# Fitting an antibody to an acidic face of a HicB antitoxin

How do you grip a surface that is both charged and greasy? This site on a HicB family type II antitoxin from Bacillota mixes carboxylates, which are costly to bury without partners, with aromatic rings that favor a nonpolar cover. The binder is an antibody Fv, numbered sequentially along each chain.

Target: MMNNMMEYNGYHTKIEFDAESMTLRGKIEGINDYVDFEAGDISSIEVEFHSAVDDYLEFCKEVGKDPEKEYK

Starting design: VH: QVQLVQSGAEVVKPGASVKVSCKASGYTSDKYYYHWVRQAPGQGLEWIGSILSINGKTNYAQKFQGRATLTVDTSISTAYMELSRLRSDDTAVYYCTRTRFHIAPYIYVWGKGTTVTVSS VL: DIVMTQTPLSLSVTPGQPASISCKSSQSFLLSDGDNYLSWYLQKPGQSPQSLIYKVSYRYSGVPDRFSGSGSGTDFTLKISRVEAEDVGVYYCGQPGRDWLTFGSGTKVEIK

This is the structural model for those sequences.
């Protein structure tokens, strides 16, 4: 039913359901920096993923850090 | 690059309240936790509370629950800390800092501090 | 609540000599990625704190490589391989979460 893999702006994520909190969760895969996101439903999780990627890139600019690229 | 600009020093009487501001200058986002930390003269750092600018959700150290109130005005990128029923032992420098919502804690900037003096 | 205890409370160091600061936490805390984000800060006289180390051993941009962090579980160490005059101040460890911060008791470093 659901494709739990998404891509945005050269970054990938795998969406998982957390039954304890009743939320969908993901992280940016293939980098050493830790960036995560969550949402209550399918329509929201894609938006949160895009927001997290955009936020990571903005943060890197702000602190003067080169964004990591996916190594796999 | 980004600075956290805090409001000026305050001298207040016991029993009063004080409200300190912390404005993010330069390029910024509304996807931050703002953290408030104080330091009494000659003492260490003490966490007061944190607020997520996106939704206004707060978390307070137990010692400050019921006395501290954190707010944020995202339209001007400014966080506020209000401390009520002040006592002489609330005399301290109050600092703000922030961490990014989606990213593991990384504190790259601190405000310069706001001195609050509680004097009878 | 996590209590962070530092030793020693103060250090007096001859310029050029090493210094070592211990931080012990009352309990281990890992972020959702399974990693510890134990951090170190320096407060120079008259200044606000500045960040030195995050995630146990990673230096912030601009922090000299004479500063190194190590440790695991509840036991962590900051080392300064050669103390310089500009390193004077109070060092704090901290165990941050997402929406909370902690700080150790502090270690004052002086030059003798």
């Amino acid at each position: 039913m659901m494709n739990n893999m998404m891509e945005y702006n050269g970054y990938h994520t795998k969406i998982e359901f957390d039954a304890e909190s009743m939320t969908l969760r993901g992280k940016i895969e293939g980098i050493n920096d830790y960036v995560d996101f969550e949402a209550g439903d399918i329509s929201s999780i894609e938006v949160e993923f895009h927001s997290a990627v955009d936020d990571y890139l903005e943060f890197c600019k702000e602190v003067g850090k080169d964004p990591e690229k996916e190594y796999k | 690059q980004v600075q956290l600009v805090q409001s000026g020093a305050e001298v207040v009487k016991p029993g009063a309240s004080v409200k300190v501001s912390c404005k993010a200058s330069g390029y910024t986002s509304d996807k931050y936790y703002y953290h408030w930390v104080r330091q009494a003269p000659g003492q260490g750092l003490e966490w007061i509370g944190s607020i997520l600018s996106i939704n206004g959700k707060t978390n307070y150290a137990q010692k400050f629950q019921g006395r501290a109130t954190l707010t944020v005005d995202t339209s001007i990128s400014t966080a506020y800390m209000e401390l009520s029923r002040l006592r002489s032992d609330d005399t301290a420098v109050y600092y703000c800092t922030r961490t990014r919502f989606h990213i593991a804690p990384y504190i790259y900037v601190w405000g310069k501090g706001t001195t609050v003096t509680v004097s009878s | 609540d996590i209590v962070m205890t530092q030793t020693p409370l103060s250090l007096s160091v001859t310029p050029g000599q090493p210094a070592s600061i211990s931080c012990k936490s009352s309990q281990s805390f890992l972020l959702s990625d399974g990693d510890n984000y134990l951090s170190w800060y320096l407060q120079k006289p008259g200044q606000s704190p500045q960040s030195l180390i995050y995630k146990v051993s990673y230096r912030y941009s601009g922090v000299p490589d004479r500063f190194s962090g190590s440790g695991s579980g509840t036991d962590f160490t900051l080392k300064i391989s050669r103390v310089e005059a500009e390193d004077v101040g109070v060092y704090y460890c901290g165990q941050p979460g997402r929406d909370w911060l902690t700080f150790g008791s502090g270690t004052k470093v002086e030059i003798k």

A target helix presents acidic Glu48, Asp55, Glu58 and Glu62 alongside hydrophobic Tyr56, Phe59 and Val63. Nearby, Tyr34 leads into a strand carrying Asp36 and Phe37. Heavy CDR-H3 spans both regions, with CDR-H1 at the helix and light CDR-L1 at Tyr34.

However plausible they look, all structures and binding effects here are computed, not measured.

## The heavy loops and the helix

The first variant changes heavy tyrosine 27 to phenylalanine, arginine 100 to valine, histidine 102 to leucine and tyrosine 108 to phenylalanine. Arg100 forms salt bridges with the target's Asp55, Glu58 and Glu62, while Tyr27, His102 and Tyr108 hydrogen-bond to Glu58, Asp55 and Glu62, respectively. Could these substitutions cost the binder some grip?

Prediction: Yes, the grip loosens sharply. No reliable pose emerges. Removing so many polar partners at once plausibly leaves the helix's acids unsatisfied.

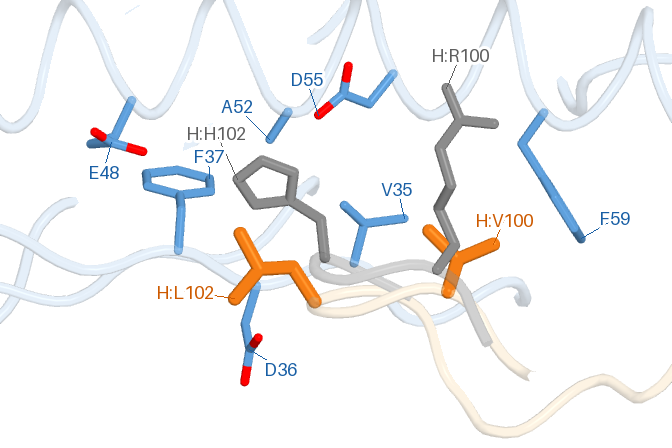
Heavy histidine 102 to leucine and arginine 100 to valine near target Asp36, Asp55 and Phe59, with old side chains gray, new ones orange and target residues blue. Only one of the repeated predictions is pictured each time, with dashes for its possible hydrogen bonds; the text counts only contacts that most of the models share.

Next come heavy tyrosine 32 to tryptophan, alanine 104 to proline and tyrosine 106 to tryptophan, with light aspartate 33 to glutamate. Tyr32 hydrogen-bonds to the target's Glu62, and Tyr106 covers Phe59 and Val63. Ala104 and light Asp33 touch Tyr34, the alanine also through a backbone hydrogen bond. Is this an upgrade?

Prediction: No, more of a sidegrade. Both tryptophans reach Phe59 and proline stays against Tyr34, but both hydrogen bonds go and light Glu33 loses contact. New packing may offset the losses.

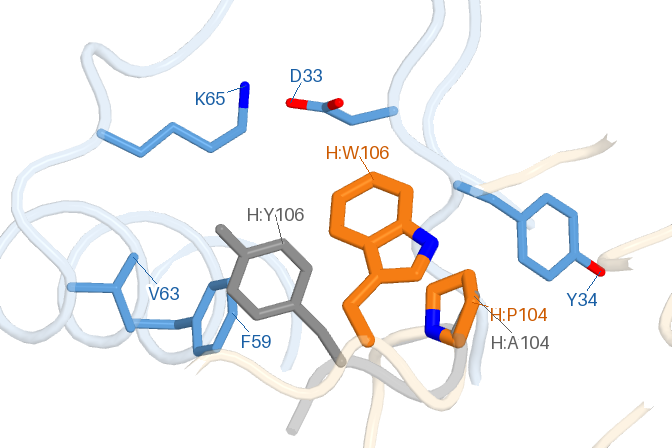
Heavy tyrosine 106 to tryptophan and alanine 104 to proline, with target Tyr34, Phe59 and Lys65.

Now take heavy arginine 98 to lysine and arginine 100 to isoleucine, plus light tyrosine 37 to valine and lysine 55 to serine. Both arginines pair with the helix's acids, while the light residues graze the target's Tyr34 and Asn32. Would this variant be preferred over the best design so far?

Prediction: No, neither binds better. Of the new residues, only Ile100 keeps contact, against Asp55 and Phe59. Heavy Lys31 finds Glu48 and heavy Ser29 finds Asp55, which may compensate for the lost salt bridges.

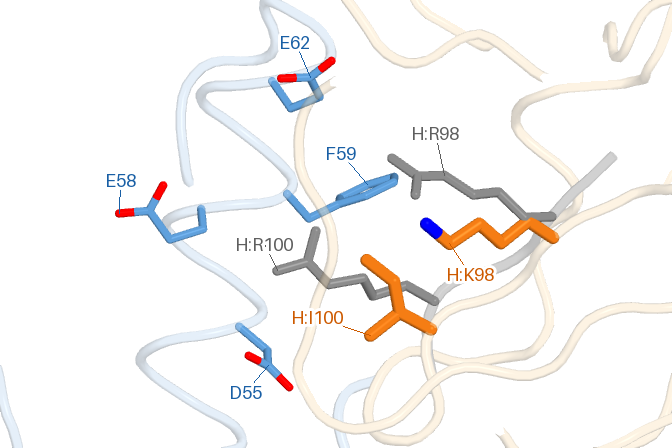
Heavy arginine 100 to isoleucine and arginine 98 to lysine, facing target Asp55, Glu58, Phe59 and Glu62.

Heavy tyrosine 32 to histidine and light leucine 31 to glutamine replace a hydrogen bond donor to the target's Glu62 and a nonpolar neighbor of its Tyr34. Does the pair raise, lower or preserve binding?

Prediction: It preserves binding. His32 only brushes Glu62, and Gln31 leaves the target, suggesting that neither original contact is essential.

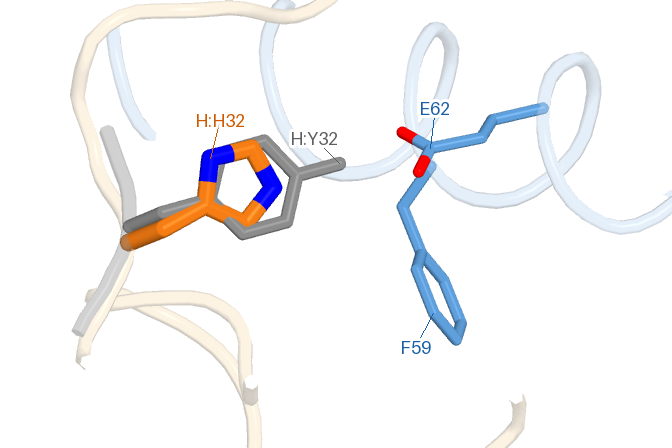
Heavy tyrosine 32 to histidine beside target Phe59 and Glu62.

## Around the contact loops

Heavy serine 53 to proline and light aspartate 35 to asparagine alter CDR-H2 and CDR-L1 residues that make no lasting target contact. Does binding get worse or better?

Prediction: Better, most likely, and this becomes the best design so far. Neither new residue touches the target, so direct contacts do not explain the gain. Elsewhere, heavy Tyr32 reaches Phe59 and heavy Tyr106 hydrogen-bonds to the target's Asp33, while some other packing is lost. Proline may stiffen its loop, and asparagine may ease repulsion from an acidic target.

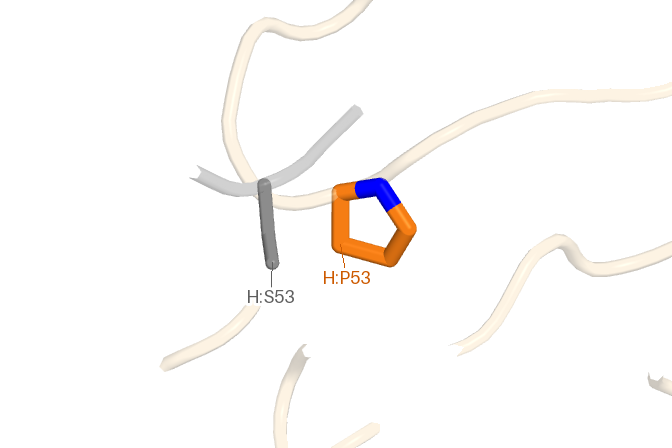
Heavy serine 53 to proline, with no target residue close enough to draw.

On that background come heavy phenylalanine 101 to valine and alanine 104 to proline. Phe101 has no stable target contact, and Ala104 meets the target's Tyr34 through packing and a backbone hydrogen bond. Should they go into an affinity-maturation round?

Prediction: Optional, as binding seems unaffected, and the best design so far stays. Val101 skims Asp36. Proline has no backbone NH to donate and loses the hydrogen bond, though its ring still rests on Tyr34, which may suffice.

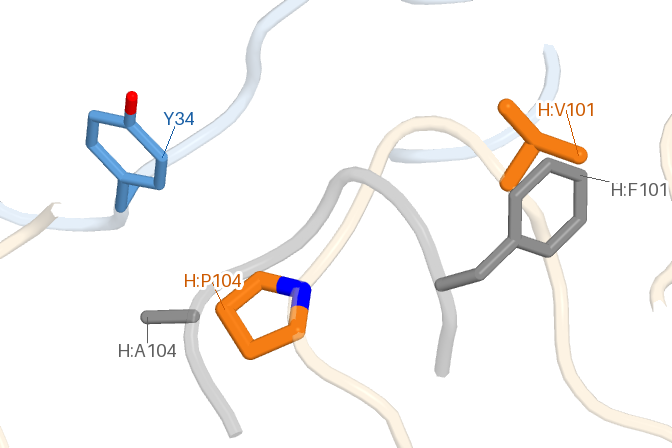
Heavy alanine 104 to proline and phenylalanine 101 to valine, with target Tyr34.

Another variant combines heavy threonine 28 to isoleucine and tyrosine 32 to histidine with light serine 32 to leucine and tyrosine 58 to asparagine. Thr28 grazes the target's Glu62, and heavy Tyr32 engages Glu62 and Phe59. Light Ser32 hydrogen-bonds to Tyr34, and Tyr58 lies against the target's Asn32. Could these changes cost some grip?

Prediction: Yes, the grip loosens. His32 switches to Asp55, Leu32 makes only glancing contacts, and Ile28 and Asn58 make none. Since His32 was tolerated earlier, the lost light-chain contacts are reasonable suspects.

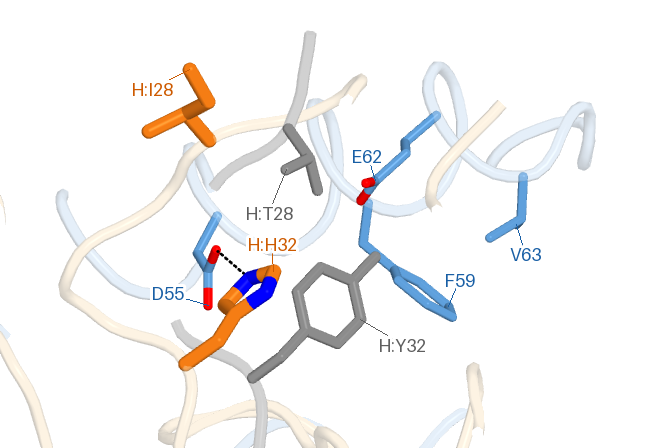
Heavy tyrosine 32 to histidine and threonine 28 to isoleucine, near target Asp55, Phe59 and Glu62.

## The Phe59 patch and the strand edge

Heavy tyrosine 106 to histidine and tyrosine 108 to serine replace two rings on the target's Phe59. Tyr106 also hydrogen-bonds to the target's Asp33, and Tyr108 covers Val63. Is this an upgrade?

Prediction: No, a downgrade. His106 keeps Phe59 but loses Asp33, while Ser108 trades the hydrophobic patch for a hydrogen bond to Glu62. Smaller, polar side chains probably cover the patch less well.

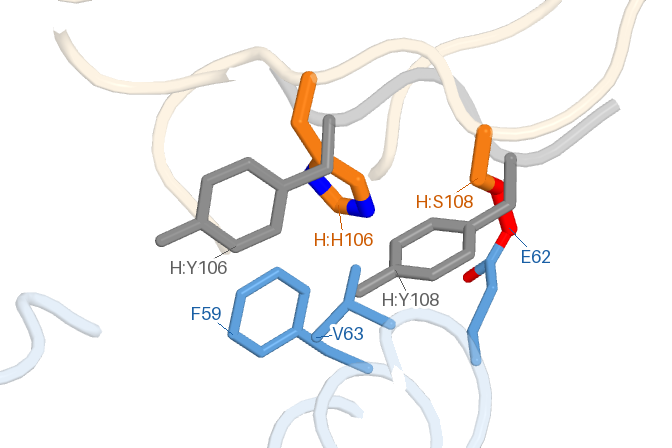
Heavy tyrosine 106 to histidine and tyrosine 108 to serine by target Phe59, Glu62 and Val63, with the old binder laid onto the new pose.

Consider heavy threonine 28 to serine, isoleucine 103 to methionine and tyrosine 108 to alanine, plus light arginine 98 to aspartate. Thr28 brushes the target's Glu62, Ile103 nestles against Val35, Tyr56 and Phe59, and Tyr108 covers Phe59 and Val63. Light Arg98 forms a salt bridge with Asp36. Would this variant be preferred?

Prediction: No, the best design so far binds better. The pose shifts. Met103 keeps the same neighbors, but Ser28 loses contact, Ala108 touches only Glu62, and the Asp36 bridge disappears. Charge reversal and thinner hydrophobic cover are both plausible causes.

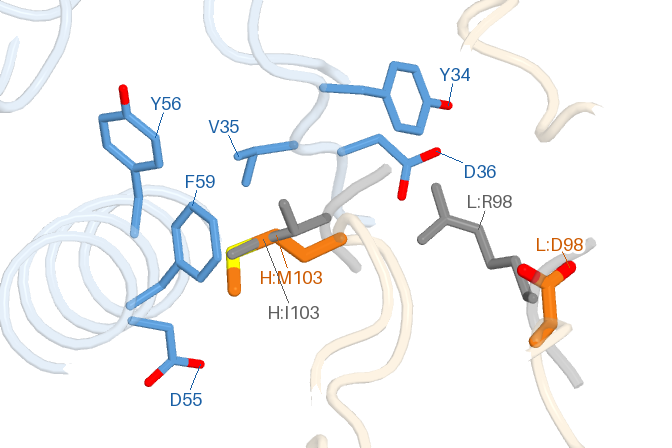
Heavy isoleucine 103 to methionine and light arginine 98 to aspartate, with target Val35, Asp36, Tyr56 and Phe59.

Heavy alanine 104 to proline returns, paired with light leucine 31 to aspartate. Both original residues lean on the target's Tyr34, and Ala104 also bonds to its backbone. Does this raise, lower or preserve binding?

Prediction: It lowers binding. Pro104 still packs there, but Asp31 scarcely reaches Tyr34, and light Ser32 loses its hydrogen bond to it. Proline and light Gln31 were each tolerated in earlier variants, so the added negative charge is the likelier problem.

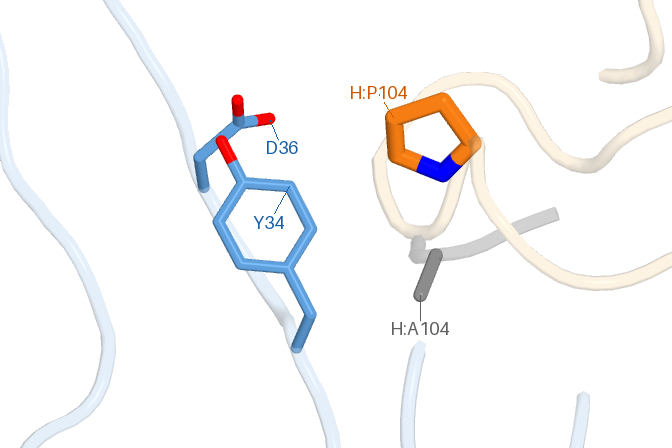
Heavy alanine 104 to proline beside target Tyr34 and Asp36.

## CDR-H1 and the light-chain rim

In heavy threonine 28 to glutamate and lysine 31 to glutamine, the threonine grazes the target's Glu62 and the lysine forms a salt bridge with Asp55. Does binding get worse or better?

Prediction: Worse, most likely. Glu28 barely reaches Glu58, and Gln31 only brushes Asp55. Adding an acid while removing a base probably suits this negative helix poorly.

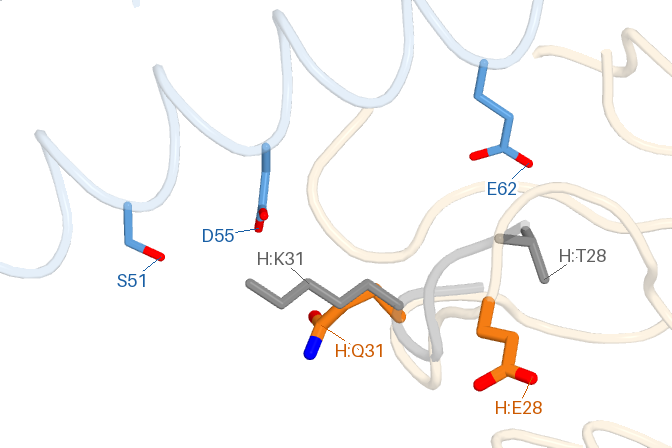
Heavy lysine 31 to glutamine and threonine 28 to glutamate, with target Ser51, Asp55 and Glu62.

Heavy lysine 31 to tyrosine joins light aspartate 33 to leucine, tyrosine 37 to isoleucine and tyrosine 58 to leucine. Lys31 pairs with the target's Asp55, while the light residues contact Lys27 and Tyr34, Tyr34 alone, and Asn32, respectively. Should these go into affinity maturation?

Prediction: No, they seem to undermine binding severely. Without a dependable pose, the cause is uncertain, though the set removes a salt bridge and makes the light-chain rim greasier.

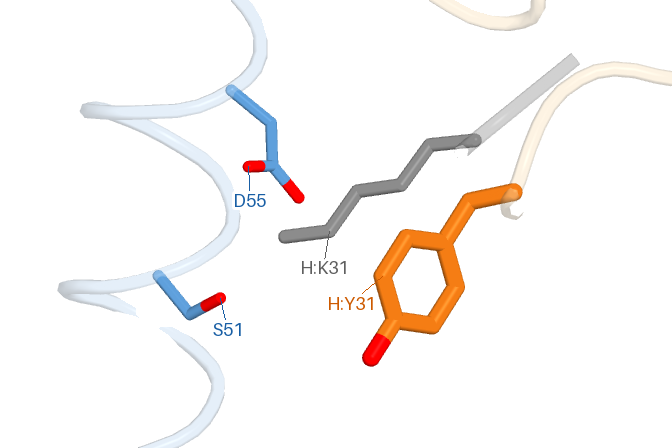
Heavy lysine 31 to tyrosine near target Ser51 and Asp55, with the variant laid onto the earlier design's pose.

## CDR-H3 and its neighbors

Heavy phenylalanine 101 to valine and alanine 104 to proline now accompany heavy tyrosine 108 to valine and light asparagine 36 to threonine. Ala104 meets the target's Tyr34, Tyr108 covers Phe59 and Val63, and the other two have no steady contact. Could this cost some grip?

Prediction: No, the grip tightens, and all four carry forward. Val108 packs against Phe59, Glu62 and Val63, while Thr36 stays off the target. Heavy Lys31 and His102 both gain bonds to Glu48. The first two substitutions were neutral by themselves, pointing to Val108, Thr36 or the combination. Valine may offer a compact fit that still covers the patch.

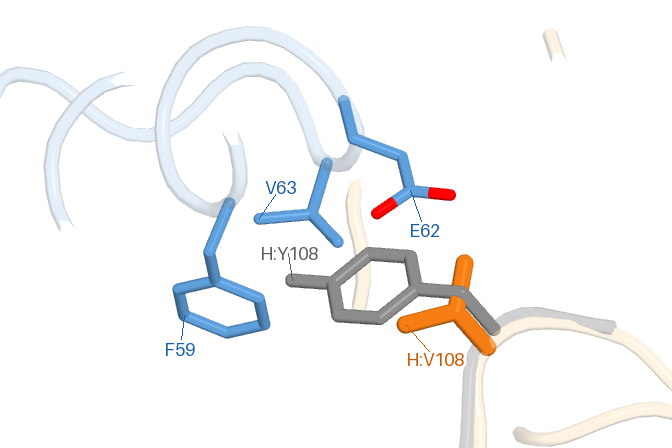
Heavy tyrosine 108 to valine against target Phe59, Glu62 and Val63, with the old binder laid onto the new pose.

In the light chain, take aspartate 33 to tyrosine, tyrosine 54 to phenylalanine, serine 61 to alanine and arginine 98 to glutamate. Asp33 touches the target's Tyr34, Tyr54 grazes Lys65, Ser61 hydrogen-bonds to the Val63 backbone, and Arg98 pairs with Asp36. Is this an upgrade?

Prediction: No, a steep downgrade. Tyr33 and Ala61 keep their partners, but Phe54 and Glu98 lose contact. Repulsion between Glu98 and Asp36 is the leading suspect, echoing the aspartate variant, although neither reversal was tested alone.

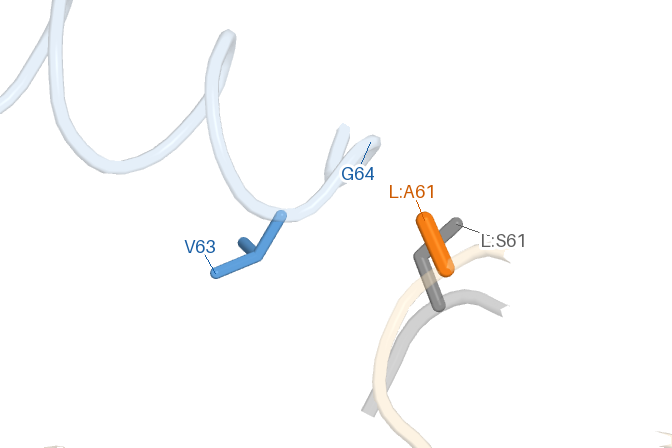
Light serine 61 to alanine beside target Val63 and Gly64.

Heavy lysine 31 to histidine comes with heavy proline 105 to glycine. Lys31 now forms a salt bridge with the target's Glu48, and Pro105 has no lasting contact. Would this variant be preferred?

Prediction: Yes, it binds better, and both substitutions stay. His31 hydrogen-bonds to Glu48, so a formal charge may be unnecessary here. Gly105 makes no contact, but heavy Ile103 gains packing against Asp55 and Tyr56, perhaps because glycine lets the loop settle.

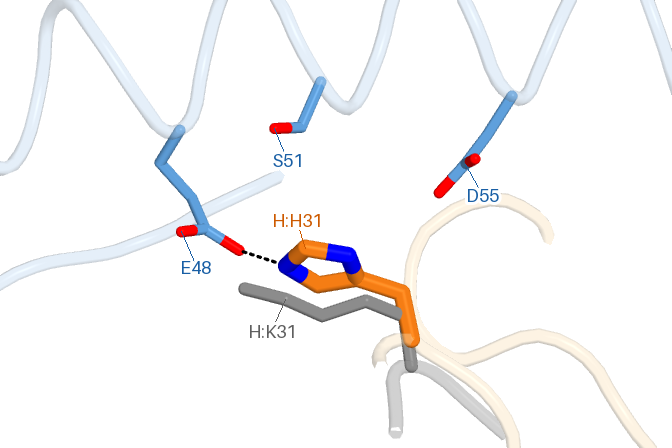
Heavy lysine 31 to histidine near target Glu48, Ser51 and Asp55.

## The whole interface

That last variant is the best overall, predicted to bind far better than the start, with a confidently modelled interface. It carries heavy His31, Pro53, Val101, Pro104, Gly105 and Val108, plus light Asn35 and Thr36.

Final design: VH: QVQLVQSGAEVVKPGASVKVSCKASGYTSDHYYYHWVRQAPGQGLEWIGSILPINGKTNYAQKFQGRATLTVDTSISTAYMELSRLRSDDTAVYYCTRTRVHIPGYIVVWGKGTTVTVSS VL: DIVMTQTPLSLSVTPGQPASISCKSSQSFLLSDGNTYLSWYLQKPGQSPQSLIYKVSYRYSGVPDRFSGSGSGTDFTLKISRVEAEDVGVYYCGQPGRDWLTFGSGTKVEIK

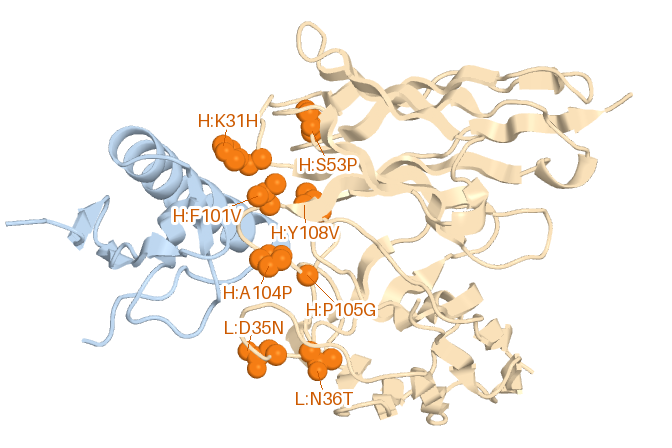
The final complex, with the target pale blue, the binder pale orange and side chains that differ from the start as orange spheres.

The predictions favor polar partners for the target's acids. Heavy His102 bonds to Glu48, Asp55 and the Asp36 backbone, heavy His31 to Glu48, and heavy Tyr27 to Glu62. Heavy Arg100 pairs with Asp55 and Glu62, though one variant tolerates its loss. Light Arg98 supplies a positive charge opposite Asp36.

Between these, the predictions favor nonpolar cover: heavy Ile103 against Val35, Tyr56 and Phe59, an aromatic at heavy 106 over Phe59, and a compact residue at heavy 104 against Tyr34, flanked by light Ser32 and Asp33. At heavy 108, valine appears in an improved variant, while serine and alanine appear only in weaker ones. Loop positions outside direct contact also seem worth exploring.

They disfavor new acids at heavy 28, light 31 or light 98, and replacing several polar contacts with hydrophobic ones at once. Every substitution was tested alongside others, so these preferences remain inferences.